Engineer: The target is a bacterial ribosomal subunit interface protein: MQIQINTDNSLQGQENLADAVEREIHAVLGRFSDRITRIEVHLGDTNGAKHGGDDKRCLIEVRLAGRKPETVTEQAESVGLALGGAARKMARLLETAVGKTESAKGGETIRRTDQFG

The starting nanobody, numbered sequentially like the target, is: QWQLVESGGGLVQAGGSLRLSCTASGRTISNARMGWYRQTAGNEREWVAYIYPDGSTVYADSVKGRFTISRDNAKNTVYLQMNSLKPEDTAVYYCAARRRQSGTITLSDANLSWGQGTPVTVSS

A model of the two together, with the target as the first chain:
Amino acid sequence: MQIQINTDNSLQGQENLADAVEREIHAVLGRFSDRITRIEVHLGDTNGAKHGGDDKRCLIEVRLAGRKPETVTEQAESVGLALGGAARKMARLLETAVGKTESAKGGETIRRTDQFG
Amino acid sequence: QWQLVESGGGLVQAGGSLRLSCTASGRTISNARMGWYRQTAGNEREWVAYIYPDGSTVYADSVKGRFTISRDNAKNTVYLQMNSLKPEDTAVYYCAARRRQSGTITLSDANLSWGQGTPVTVSS
């Protein structure tokens, strides 16, 4: 499973960031690794120096074999919370996509697959 | 570059235990992410567990609660304690090392330093 990590200038030089990303992605999305060809993680600030609050952003794009890419975003007060939230959103998306595929393989109708959605 | 040598593989009955070791030379592992992978015939290598320089770990769902990865930086060695072994755990086990990374980077299994592997067979 290949992971591309892109960071804003404000996050460059954080030595353990790649490790934290790899760990979180594997902890939350690792069960889908046989379906995933590539993951892209984009981390940065959302503020233009105007206001505080939820000023960290994480975008995760997952490329699945034979399917369109899925994308989620999360904003939070810290990089860790943004990353964790985005990863969990992606996990929920992938659970639905995988369940749909497994139901279709079992001979189930498209109607039944949609009720997982 | 690391030279990684795995040991501790063998034949064990289901329900049994094995401890794998991976000793590195050429470079310290103290700043490396270390990992165990496994491969069955006709399949791609699959990740099993990682351990990071700060001691944090992550496990594949199939081994959680049964396997424990650990490191001893003074011995330049990583371990995989495998308990409650199942026939499905039969594979060649590989140790792998990755340098600490920062900034915009691509993490890929193709860029790891690999050992030669140690076979594990779990009989039913």
């Amino acid at each position: 499973m290949q992971i591309q990590i892109n960071t804003d200038n404000s996050l460059q030089g954080q030595e353990n960031l790649a490790d934290a990303v790899e760990r979180e992605i594997h902890a939350v999305l690792g069960r889908f690794s046989d379906r995933i060809t590539r993951i892209e993680v984009h981390l940065g600030d959302t503020n233009g120096a105007k206001h505080g609050g939820d000023d960290k952003r994480c975008l995760i794009e997952v490329r699945l074999a034979g399917r369109k890419p899925e994308t989620v975003t999360e904003q939070a007060e810290s990089v860790g919370l943004a990353l964790g939230g985005a990863a969990r959103k992606m996990a929920r998306l992938l659970e639905t996509a995988v369940g749909k595929t497994e139901s279709a393989k079992g001979g189930e109708t498209i109607r039944r697959t949609d009720q997982f959605g | 570059q690391w030279q990684l040598v795995e040991s501790g593989g063998g034949l064990v009955q289901a329900g049994g235990s094995l401890r794998l070791s991976c000793t590195a030379s050429g470079r310290t592992i103290s700043n490396a992410r270390m990992g165990w992978y496994r491969q069955t015939a006709g399949n791609e290598r699959e990740w099993v567990a990682y351990i990071y320089p700060d001691g944090s770990t992550v496990y594949a769902d199939s081994v959680k609660g049964r396997f424990t990865i650990s490191r001893d930086n003074a011995k330049n060695t990583v371990y995989l304690q495998m308990n409650s072994l199942k026939p499905e755990d039969t594979a060649v086990y590989y140790c792998a090392a990755r340098r600490r990374q920062s900034g915009t980077i691509t993490l890929s299994d193709a860029n790891l330093s690999w050992g030669q592997g140690t076979p594990v067979t779990v009989s039913s």

Analyst: All structures and binding effects here are computed, not measured.

Engineer: Would Q101L in the binder disrupt binding?

Analyst: Yes, predicted binding is much weaker. Both side chains at this CDR3 position only graze target E15 and A18, so local contacts don't explain it. Elsewhere, some packing is gained, but binder Y52 and T104 lose hydrogen bonds to the target backbone.

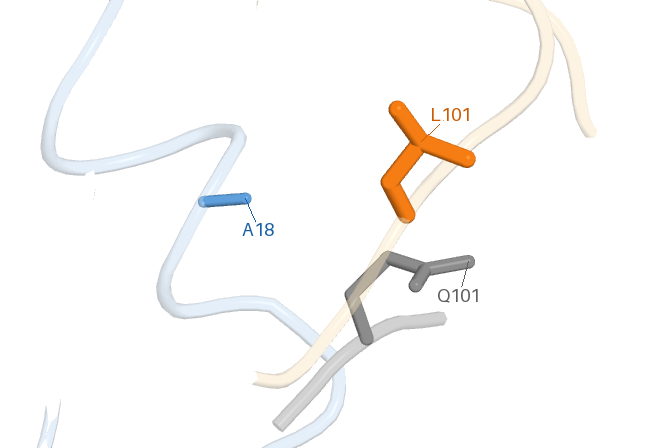
Q101L near target A18, with the old side chain gray, the new one orange and the target blue. In every panel, a dashed line is a polar contact in that particular model; a bond that most other predictions lack is treated as absent in the text.

Engineer: What would you expect from Q101H/S102K/D109E?

Analyst: Expect stronger predicted binding, making this the parent sequence. Binder K102 rests against target G13 and E15, where serine made little contact, and its positive charge may suit that glutamate. Binder H101 stays peripheral and E109 has no lasting contact, but no single replacement can take the credit.

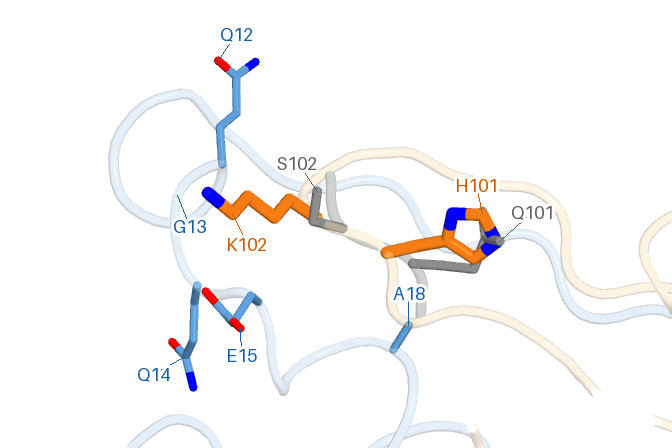
S102K and Q101H beside target Q12 to E15 and A18.

Engineer: Consider V58I. Does it raise, lower or preserve binding?

Analyst: It lowers predicted binding sharply. In CDR2, valine fits against R23, H26 and A27 of the target helix, while isoleucine keeps only H26. Binder Y50 and Y52 also lose hydrogen bonds, suggesting that the extra bulk disturbs a close fit.

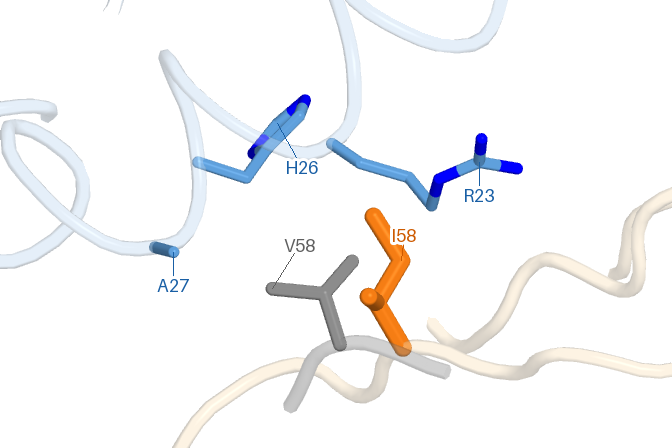
V58I with target R23, H26 and A27.

Engineer: Is D54S/K102R/I105L likely to strengthen binding?

Analyst: No, it is predicted to weaken it greatly. Binder position 54 has no stable contact either way, and L105 retains the packing and backbone hydrogen bond with target I5. Binder R102 only brushes target E15, and G103 loses its backbone bond to target Q12. CDR3 may sit less well, though the cause isn't isolated.

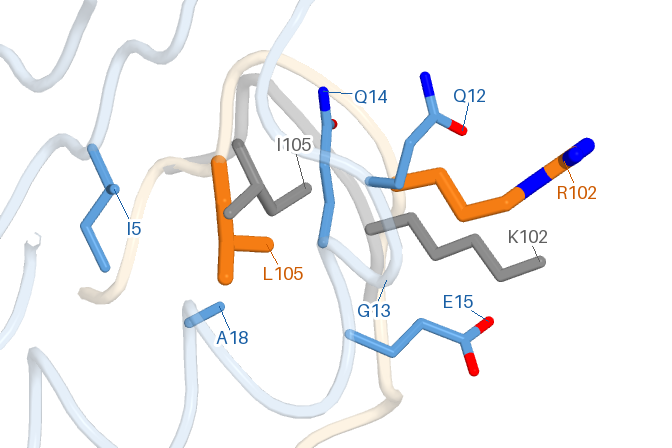
I105L and K102R with target I5, Q12 to E15 and A18.

Engineer: If K102N went in, would the complex be more or less stable?

Analyst: Much less stable, by prediction. No reliable binding arrangement emerges, so the new contacts are unknown. Short, neutral asparagine may be unable to replace lysine against target G13 and E15.

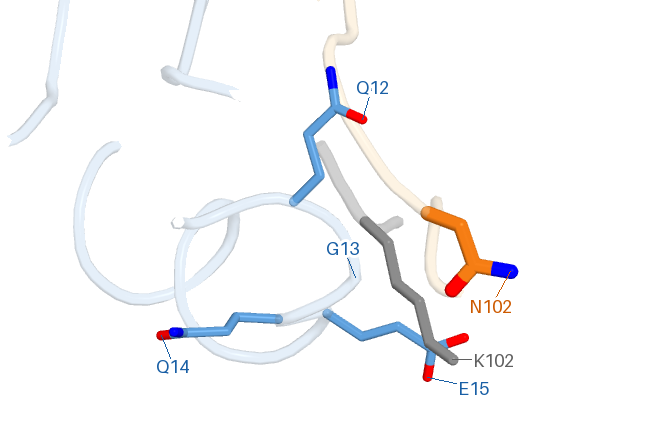
K102N beside target Q12, G13, Q14 and E15.

Engineer: Would one anticipate Y50H/Y52R/R100S binding less well than the parent sequence?

Analyst: Yes, far weaker binding is predicted, and the binder cannot be placed with confidence. Its tyrosines cover target D19, E22, R23 and H26 in the parent sequence, while its R100 forms a salt bridge with target D19. Giving up aromatic packing and a charge pair together probably removes too much.

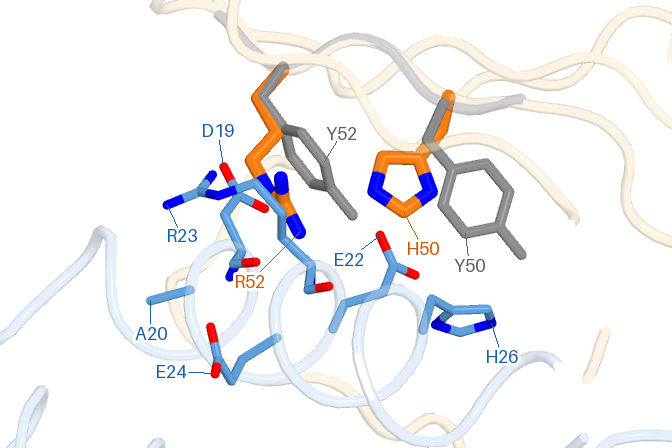
Y52R and Y50H laid onto the parent sequence's pose, near target D19, E22, R23 and H26.

Engineer: Would Y50F disrupt binding?

Analyst: No, it enhances predicted binding and joins the parent sequence. Phenylalanine keeps the ring against target E22 and H26 while giving up the hydrogen bond to H26, so the hydroxyl seems dispensable. Binder E109 also gains a hydrogen bond to the backbone of target M1.

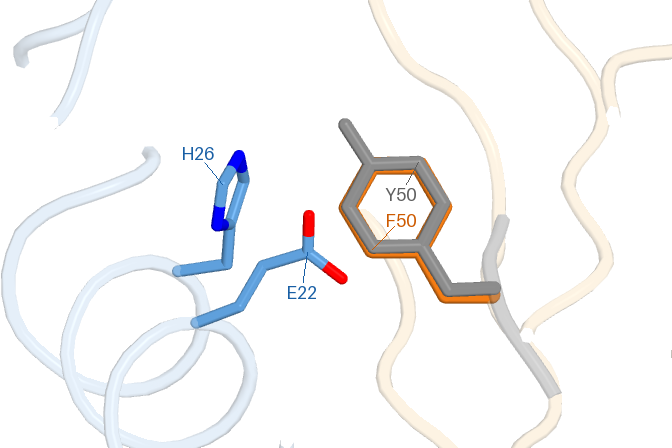
Y50F with target E22 and H26.

Engineer: What would you expect from Y52R alone?

Analyst: Much weaker binding is expected, with no dependable model of the complex. Tyrosine lies across target D19, E22 and R23, hydrogen bonding to E22 and the R23 backbone. Arginine could in principle pair with the acids, but probably cannot reproduce the ring's fit.

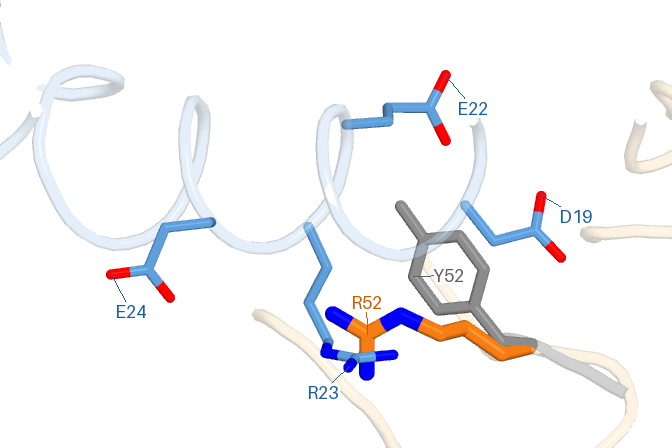
Y52R laid onto the parent sequence's pose, near target D19, E22, R23 and E24.

Engineer: Consider Y52F/R98I/T106E. Does it raise, lower or preserve binding?

Analyst: It lowers computed binding greatly. Binder F52 keeps the packing but loses tyrosine's hydrogen bonds. Binder I98 forfeits the salt bridges to target D19 and E22, and E106 loses threonine's hydrogen bond to target Q4. A new bridge from binder R100 to target E22 apparently cannot compensate, though each replacement's share is unknown.

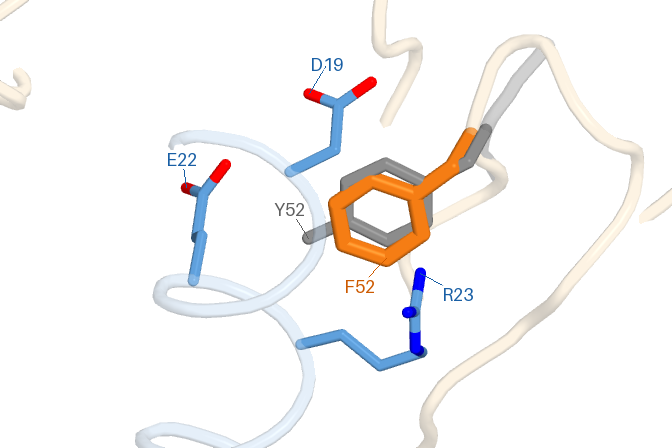
Y52F with target D19, E22 and R23.

Engineer: Is H101N likely to strengthen binding?

Analyst: No, it is predicted to weaken it. Asparagine, like histidine, only skims target Q14, E15 and A18. Binder G103 loses its backbone bond to target Q12, but binder K102 and I105 gain interactions, so the contacts give no clear explanation.

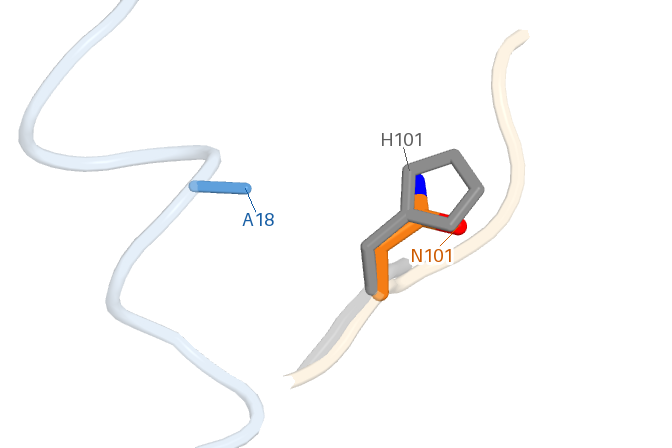
H101N near target A18.

Engineer: With Y52V, would the complex be more or less stable?

Analyst: Far less stable in the prediction, which leaves the binder's placement uncertain. Valine has neither tyrosine's reach across target D19, E22 and R23 nor its hydroxyl. Together with Y52R, this suggests the site needs more than length or hydrophobicity alone.

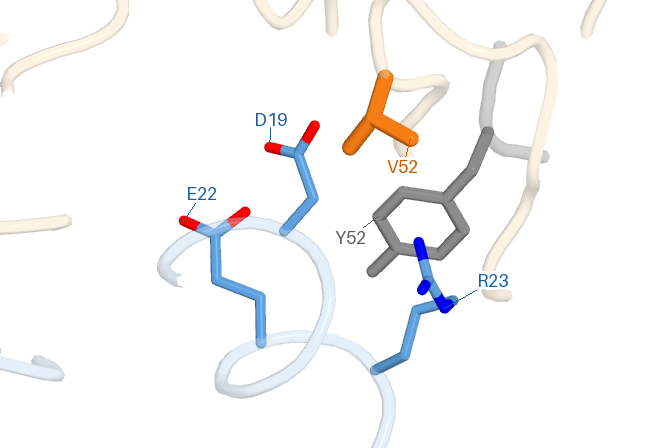
Y52V with target D19, E22 and R23.

Engineer: Would one anticipate R33V/F50Y/K102R binding less well than the parent sequence?

Analyst: Yes, much weaker binding is predicted, and the binder shifts. In CDR1, valine loses arginine's salt bridge to target E22. Binder Y50 keeps packing only with target H26, and R102 only with target E15. Binder R98 also loses its bridge to target D19, so poorer charge pairing may contribute.

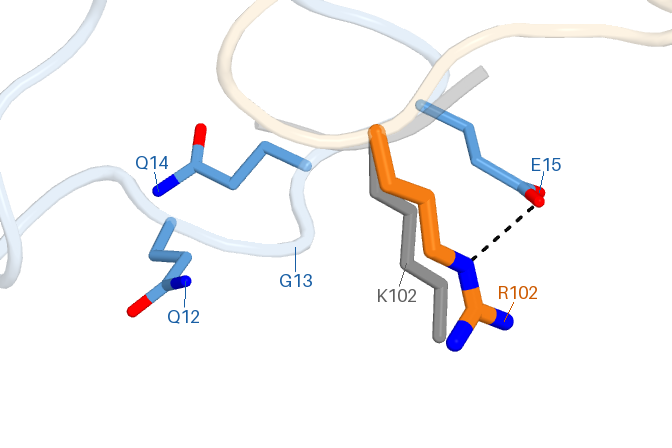
K102R beside target Q12, G13, Q14 and E15.

Engineer: Would R33S/K102P/I105T disrupt binding?

Analyst: Yes, predicted binding is severely disrupted, and no trustworthy arrangement appears. The variant removes positive side chains from beside target E22 and E15 and puts a smaller, polar one where isoleucine meets target I5. Proline may also constrain CDR3. Any of these could be responsible.

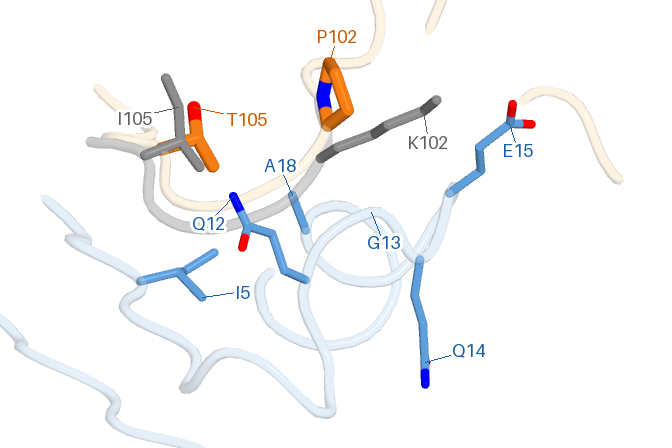
I105T and K102P with target I5, Q12 to E15 and A18.

Engineer: What would you expect from F50Y/S108T/E109D?

Analyst: Far weaker binding is predicted. Binder Y50 regains its hydrogen bond to target H26, and T108, like serine, hardly reaches target Q2. The shorter binder D109 loses the bond to target M1, while binder W47 and G103 lose contacts with target G30 and Q12. These losses may outweigh the restored bond.

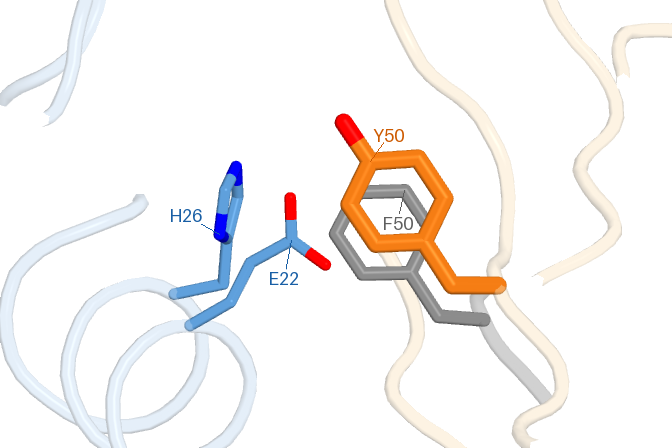
F50Y with target E22 and H26.

Engineer: Consider G103S. Does it raise, lower or preserve binding?

Analyst: It lowers predicted binding. Glycine's backbone bond to target Q12 disappears, as does the bond from binder E109 to target M1. Glycine may permit a loop shape that serine disfavors.

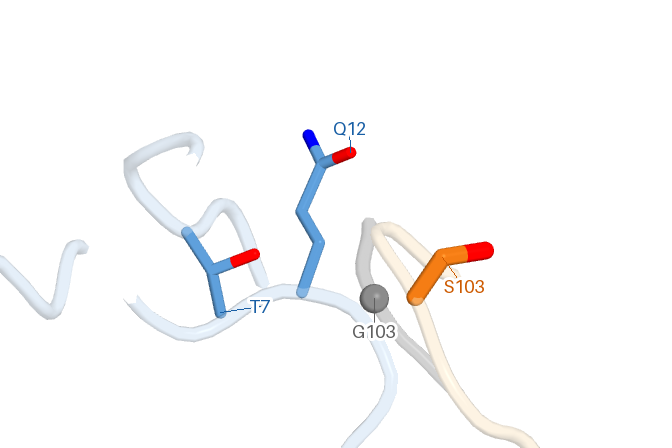
G103S near target T7 and Q12.

Engineer: Is E109W likely to strengthen binding?

Analyst: No, weaker binding is expected. Tryptophan loses glutamate's hydrogen bond to the target M1 backbone and finds no lasting contact in return. The site seems to suit a hydrogen bond acceptor better than a large ring.

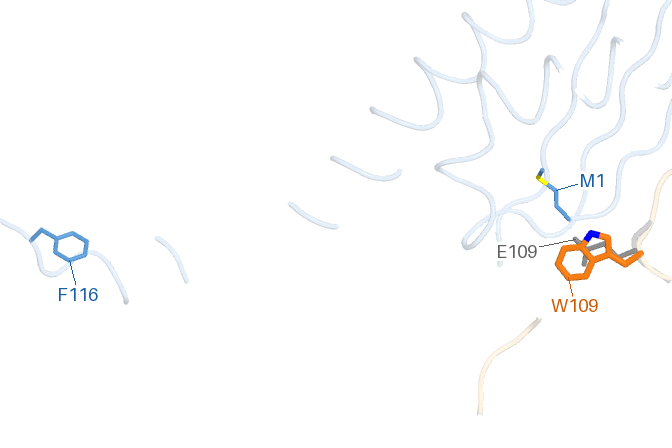
E109W with target M1 and F116.

Engineer: Which design comes out best overall?

Analyst: The variant carrying Y50F/Q101H/S102K/D109E, predicted to bind better than the start and with a confidently modelled interface: QWQLVESGGGLVQAGGSLRLSCTASGRTISNARMGWYRQTAGNEREWVAFIYPDGSTVYADSVKGRFTISRDNAKNTVYLQMNSLKPEDTAVYYCAARRRHKGTITLSEANLSWGQGTPVTVSS

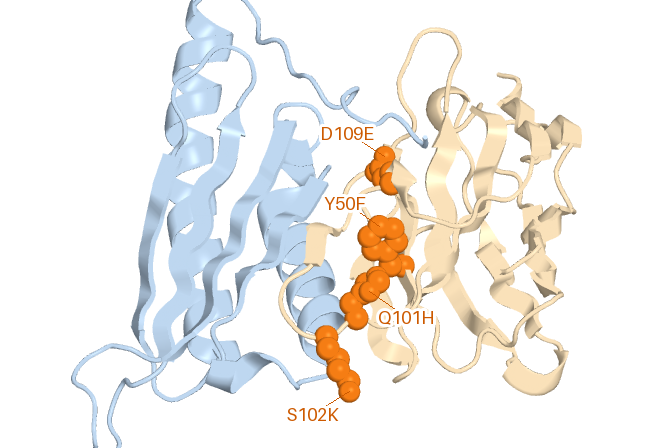
The final complex, with the target pale blue, the binder pale orange and side chains that differ from the start as orange spheres.

Engineer: What does this target want from a binder?

Analyst: Along the target helix, the predictions favor positive charge from binder R33, R98 and R100 facing target D19 and E22. They also favor aromatic packing from binder W47, F50 and Y52, with tyrosine's hydroxyl kept at 52 but dropped at 50. Beside these, the binder's small S56 and compact V58 meet target R23.

In CDR3, binder T104 to L107 run along the target's first strand, with I105 and L107 supplying backbone hydrogen bonds and hydrophobic packing on target I5. The favored loop also has histidine at 101, lysine at 102, glycine at 103 and glutamate at 109.

The predictions argue against losing the ring at binder position 52, enlarging V58, placing leucine or asparagine at 101, adding a side chain at 103, putting tryptophan at 109, or stripping away the positive residues that face the target's acids.